The target is a DUF7344 domain-containing protein.

Target sequence: MSQTTSRTTDDGRTVIDLSADERHELLAAQRRRVALAVLAERAAPTELDDLARAVAAREGEDPPAEAVERLAVSLHHVHLPRMDELGVVDYDPSANRVDTVRALATA

Starting minibinder sequence: SLREKEARYEYDAEVIREMIEQLREELREAKGRDPRKARDLRREIRYAEDDYERILRWFAPVEAALA

Structure prediction before any mutation:
């Protein structure tokens, strides 16, 4: 993968260039890594509840409804806002919806 | 209703508090053994604490109205 451009990836996502520290911060939490993988497989927009179910399914086999709900709480309050602040997603907390996901540039 | 909002905020706060406690336990295990992981965990804990405080700020007006 070449240097960052303002172009798109093969799957049509806009590329964003994060610093090494920003990339490390983004990817430090396993939940954010899983969430990004799920979002990359789906065309935006993605609803919070759908994201939570998909992430929960990847993290465990047949998660109970309460586990999905608790995961949605952490995505809504902690993970998606951080990912939005870093510019990797556009998260609308009023609508509980991810409107855009961007691809990470490689060094 | 105010009671429904209060219950929702309490649930969300509880979830985040539990997440913070889990991260703190992981930090105790990482301290002195894995400085990079410990730094990452301290950052994650700070983020979660900020979010917990934000939930409490949303909650304060509802709690006052019910008192």
């Amino acid at each position: 993968m070449s240097q960052t451009t303002s172009r798109t990836t093969d799957d049509g996502r806009t590329v964003i260039d994060l610093s090494a520290d920003e990339r490390h911060e983004l990817l430090a939490a396993q939940r954010r890594r899983v969430a990004l993988a799920v979002l990359a497989e789906r065309a935006a927009p993605t609803e919070l509840d759908d994201l939570a179910r998909a992430v929960a399914a990847r993290e465990g086999e047949d998660p109970p409804a309460e586990a999905v709900e608790r995961l949605a709480v952490s995505l809504h309050h902690v993970h998606l806002p951080r990912m939005d602040e870093l510019g990797v997603v556009d998260y609308d907390p009023s609508a509980n919806r991810v409107d855009t996901v961007r691809a990470l540039a490689t060094a | 209703s105010l009671r429904e909002k209060e219950a929702r905020y309490e649930y969300d706060a509880e979830v985040i508090r539990e997440m913070i406690e889990q991260l703190r336990e992981e930090l105790r295990e990482a301290k002195g053994r894995d400085p990079r992981k410990a730094r990452d965990l301290r950052r994650e804990i700070r983020y979660a604490e900020d979010d917990y405080e934000r939930i409490l700020r949303w909650f304060a007006p509802v709690e006052a109205a019910l008192a």

All structures and binding outcomes here are predicted, not measured.

The first trial changes isoleucine 16 to leucine in the binder's first helix. The predicted interface is likely as good as that of the starting design, which remains the current lead. Ile16 rests against the target's Val73, whereas Leu16 meets its Val78 in a different binding pose. One hydrophobic contact appears to substitute for another.

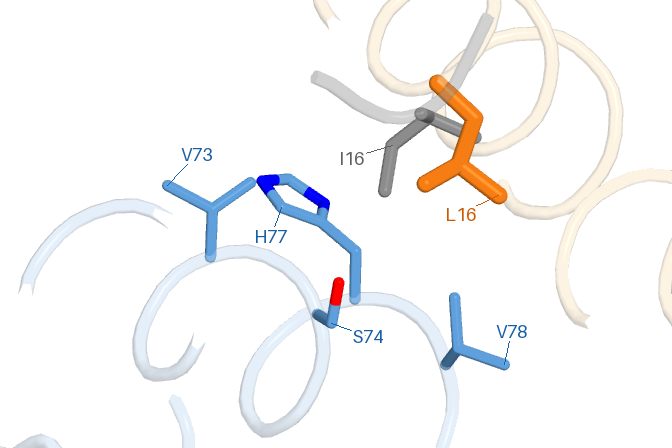
Isoleucine 16 to leucine, with the old side chain gray, the new one orange, and target residues Val73, Ser74, His77 and Val78 blue. These views use one predicted model apiece and draw its polar contacts as dashes; the text follows the consensus of the predictions, so the two can differ.

Phenylalanine 59 to leucine, placed in the current lead's second helix, shifts predicted binding favorably. Neither side chain keeps a steady contact with the target, so the contacts do not explain the gain. The edit is carried forward.

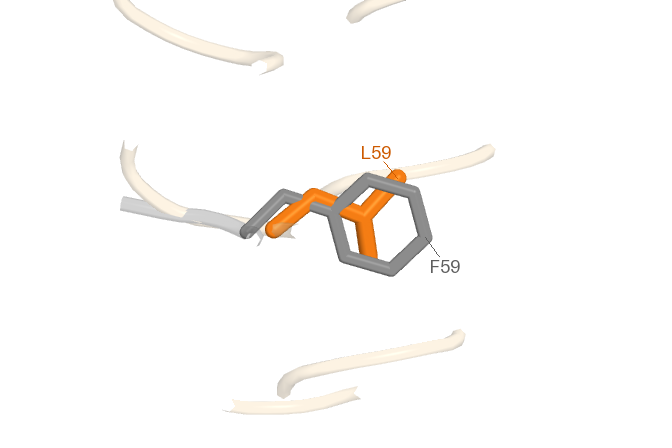
Phenylalanine 59 to leucine, with no target residue near enough to draw.

The isoleucine 55 to glutamate variant is predicted to bind less tightly than the current lead. Ile55, in the second helix, packs against the target's His77, while Glu55 only grazes His77 and Val78, and the pose changes. A carboxylate, which prefers water, is probably a poor replacement for a hydrocarbon surface against this ring. Isoleucine stays.

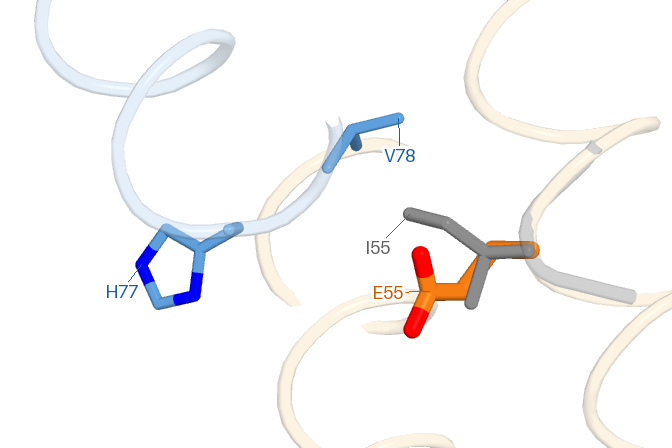
Isoleucine 55 to glutamate beside target His77 and Val78, with the old binder laid onto the new pose.

With glutamate 10 changed to lysine in the first helix, the modelled interface is likely better than that of the current lead. Neither residue touches the target consistently, and elsewhere the binder's Tyr47 loses its packing against target Glu25. The charge reversal might act through longer-range electrostatics, but no direct contact accounts for the improvement. Lys10 joins Leu59 in the current lead.

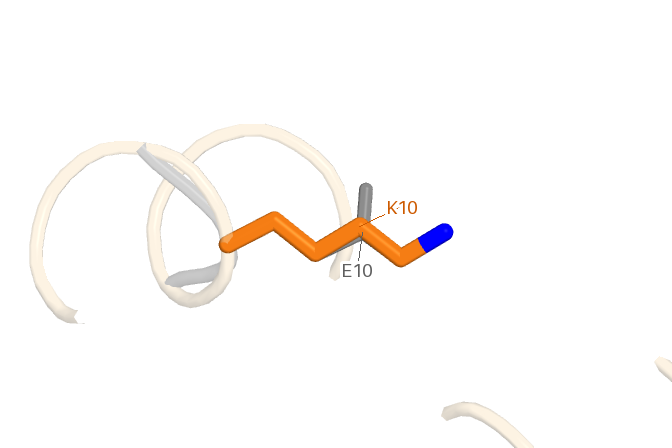
Glutamate 10 to lysine, with no target residue close enough to show.

Arginine 43 to histidine, in the second helix, shifts computed binding sharply for the worse. Arg43 lies against the target's Glu25, whereas His43 finds no lasting partner. A long, positive side chain suits an acidic neighbor, but this trial cannot separate the cost of removing arginine from that of introducing histidine. The edit is dropped.

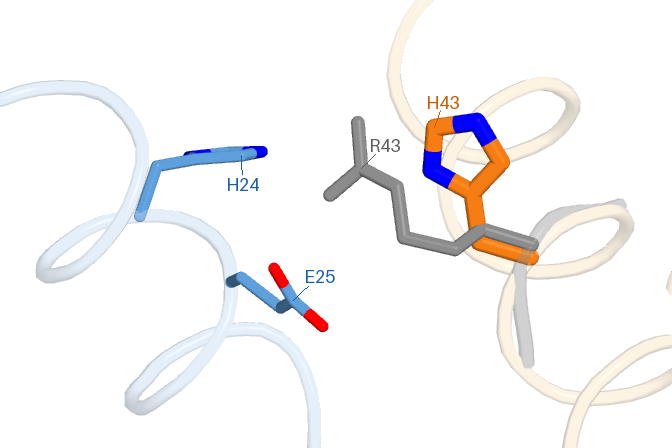
Arginine 43 to histidine, near target His24 and Glu25.

The tyrosine 11 to asparagine variant is expected to bind less tightly than the current lead. From the first helix, Tyr11 covers the target's Glu69 and Val73. Asn11 merely brushes target His77 in an altered pose, suggesting that a short amide cannot supply the broad packing surface of an aromatic ring. Tyrosine is retained.

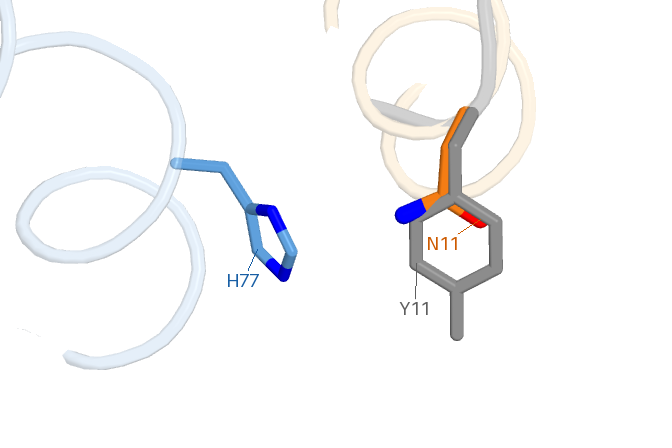
Tyrosine 11 to asparagine near target His77, with the old binder laid onto the new pose.

For aspartate 12 to alanine, the predicted interface is likely on a par with that of the current lead. Asp12, in the first helix, touches the target's Val73 and His77 and hydrogen-bonds to the latter. Ala12 keeps only the His77 packing, in a different pose. The hydrogen bond seems dispensable, but the edit is not adopted.

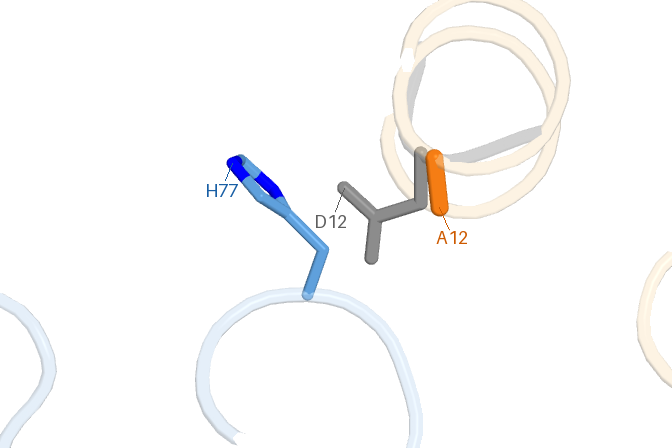
Aspartate 12 to alanine beside target His77, with the old binder superimposed on the new pose.

Valine 15 to leucine, also in the first helix, produces a large unfavorable shift in predicted binding. Val15 sits against the target's Arg70 and Val73, while Leu15 meets Val73 and His77 with the binder repositioned. Both side chains are hydrophobic, so the likely difficulty is fitting a longer, differently branched one into this space. Valine stays.

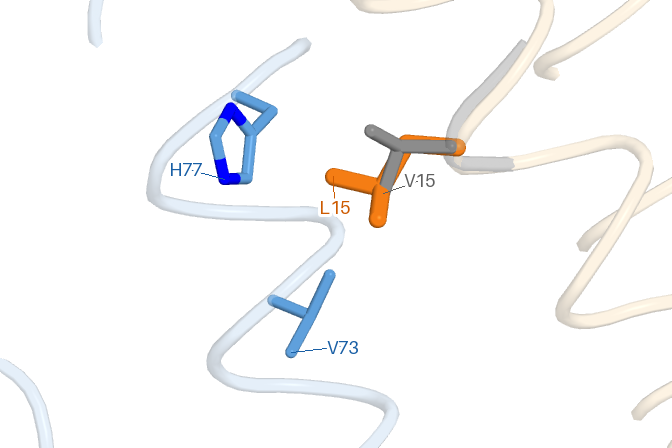
Valine 15 to leucine near target Val73 and His77, with the old binder laid onto the new pose.

The methionine 19 to leucine variant is predicted to bind about as tightly as the current lead. Met19 reaches from the first helix to the target's Val78, whereas the shorter leucine only skims Ser74 and Val78. Meanwhile, the binder's Tyr47 regains its packing against target Glu25, and its Arg54 gains a hydrogen bond to the backbone of target His77. These contacts may offset the looser fit. The current lead is unchanged.

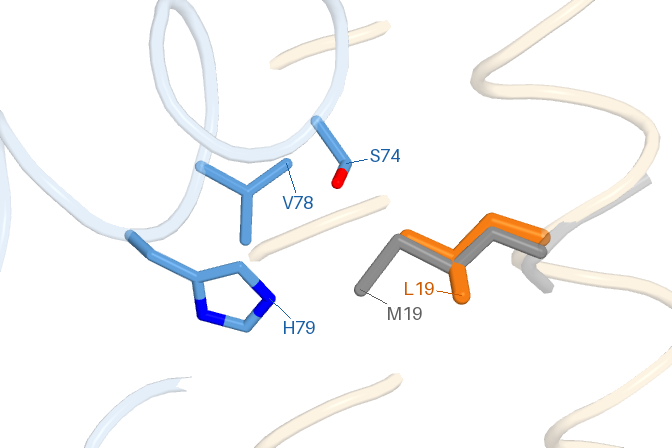
Methionine 19 to leucine, with target Ser74, Val78 and His79.

With valine 15 changed to phenylalanine, the computed interface is likely far worse than that of the current lead. Valine's packing against target Arg70 and Val73 gives way to a complex that cannot be modelled with confidence. Together with the leucine result, this suggests little room for added bulk. The edit is discarded.

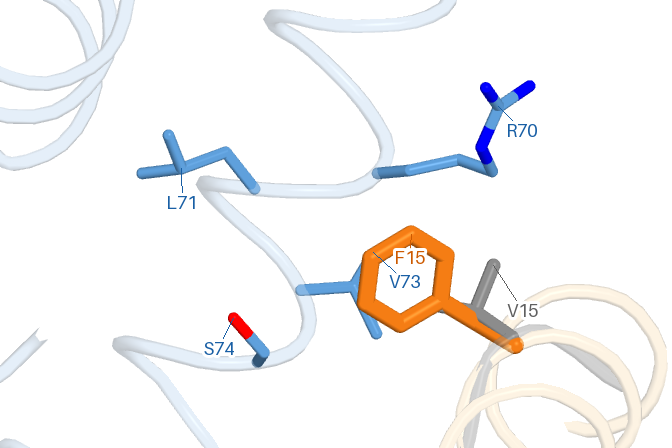
Valine 15 to phenylalanine, laid onto the earlier design's pose, with target Arg70, Leu71, Val73 and Ser74.

Tyrosine 47 to lysine, in the second helix, leaves predicted binding about where it was. Tyr47 leans on the target's Arg82. Lys47 keeps that contact and forms a salt bridge with target Glu25, but also brings its positive charge close to that of Arg82. Attraction and repulsion plausibly cancel, and tyrosine remains.

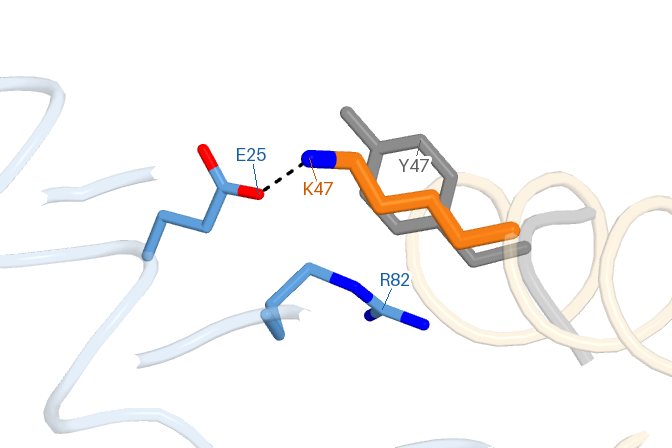
Tyrosine 47 to lysine, with target Glu25 and Arg82.

The isoleucine 55 to glutamine variant is predicted to bind far less tightly than the current lead. Ile55 rests on the target's His77, but the variant has no reliable pose from which to read new contacts. Since neutral glutamine and charged glutamate both fare poorly, the loss of hydrophobic packing is a likelier cause than charge alone. Isoleucine is kept.

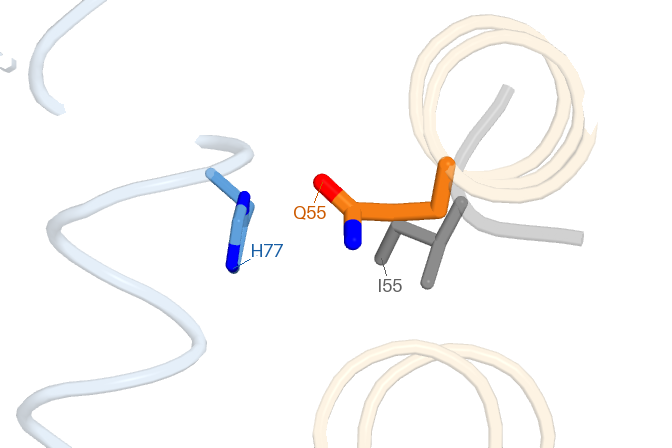
Isoleucine 55 to glutamine, with target His77.

For aspartate 51 to alanine, in the second helix, the modelled interface is likely better than that of the current lead. Asp51 lies against the target's Val78, whereas Ala51 contacts its His77. The binder also gains packing from Tyr47 to target Glu25 and a hydrogen bond from Arg54 to the backbone of target His77. A methyl group may avoid the cost of burying a carboxylate beside valine and let neighboring residues settle. The edit is carried forward.

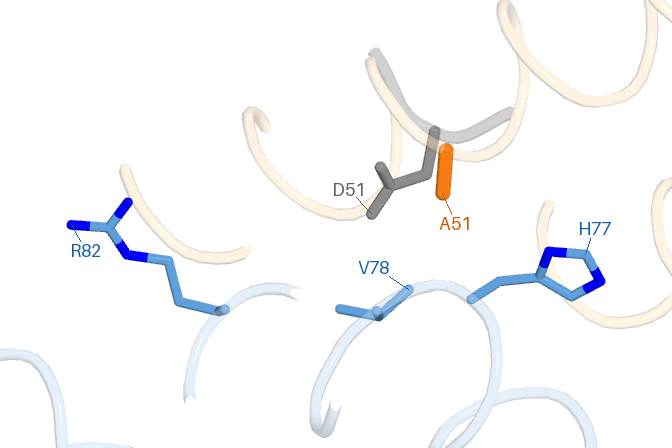
Aspartate 51 to alanine, with target His77, Val78 and Arg82.

Tyrosine 47 to phenylalanine, placed in the current lead, leaves computed binding essentially unchanged. Tyr47 now packs against and hydrogen-bonds to both Glu25 and Arg82 of the target. Phenylalanine preserves the packing without the hydroxyl, so those hydrogen bonds appear to add little net benefit. The edit is not taken up.

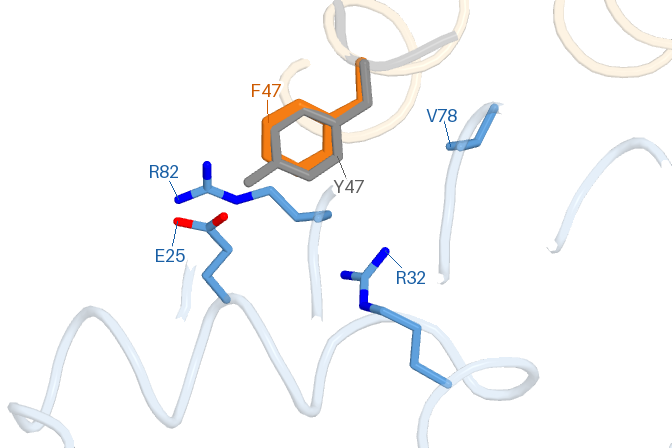
Tyrosine 47 to phenylalanine, with target Glu25, Arg32, Val78 and Arg82.

The arginine 43 to asparagine variant is expected to bind about as tightly as the current lead. Like histidine, asparagine gives up the contact with target Glu25, though here the binder's Ile16 gains packing against target His77. Losing the Glu25 contact therefore seems insufficient to explain the histidine result. Side-chain shape, the added packing or the presence of binder Ala51 could account for the difference. Arginine stays.

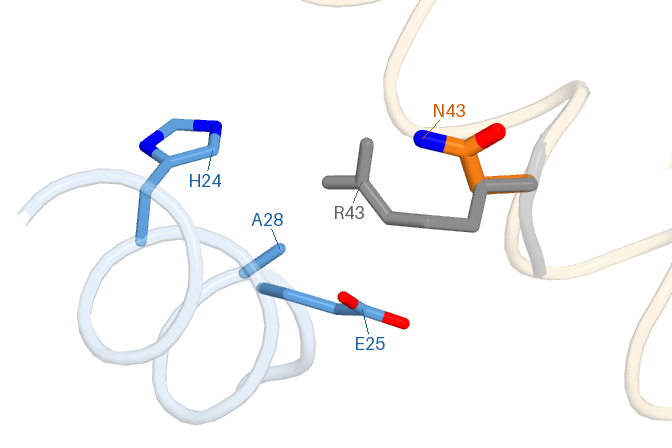
Arginine 43 to asparagine, with target His24, Glu25 and Ala28.

With glutamate 26 changed to leucine in the first helix, the predicted interface is likely equal to that of the current lead. Neither side chain engages the target steadily, which fits the indifference to losing a charge here. The edit is left out.

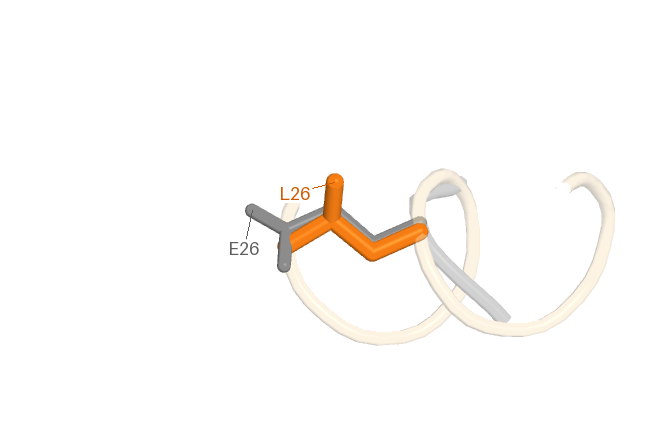
Glutamate 26 to leucine, with no target residue within drawing range.

The best design overall combines phenylalanine 59 to leucine, glutamate 10 to lysine and aspartate 51 to alanine. It ranks far above the starting design in predicted binding, and its interface is modelled with confidence.

Final sequence: SLREKEARYKYDAEVIREMIEQLREELREAKGRDPRKARDLRREIRYAEDAYERILRWLAPVEAALA

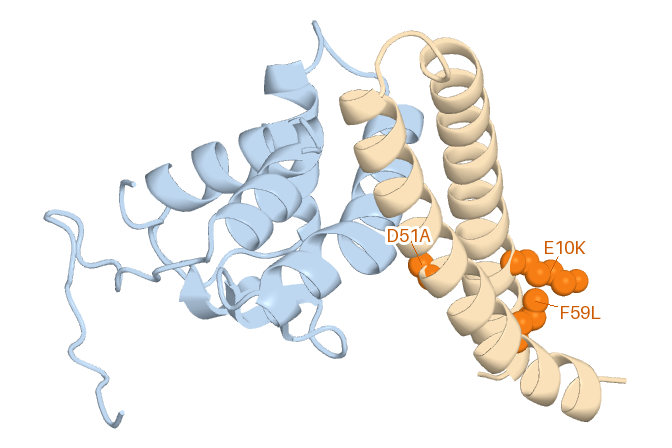
The final complex, with the target pale blue, the binder pale orange and the side chains that differ from the start as orange spheres.

The predictions favor a binder that covers the target's Val73, His77 and Val78 with closely fitted, mostly nonpolar side chains. On the binder, that means a broad ring at 11, a compact valine at 15, a small alanine at 51 and a hydrophobic isoleucine at 55, supported by Asp12, Ile16, Met19, Arg54 and Trp58. Around this core, the binder's Arg8, Glu18 and Glu44 form salt bridges with the target's Glu69, Arg70 and Arg32, respectively, and the binder's Arg36 and Asp40 hydrogen-bond to target His24, although no trial tests these pairings.

The predictions tolerate leucine at binder position 16, 19 or 26, alanine at 12, lysine or phenylalanine at 47, and asparagine at 43, each tried singly. They favor Lys10 and Leu59 for reasons the contacts do not reveal. They disfavor added bulk at 15, polar replacements at 55, a short amide at 11 and histidine at 43.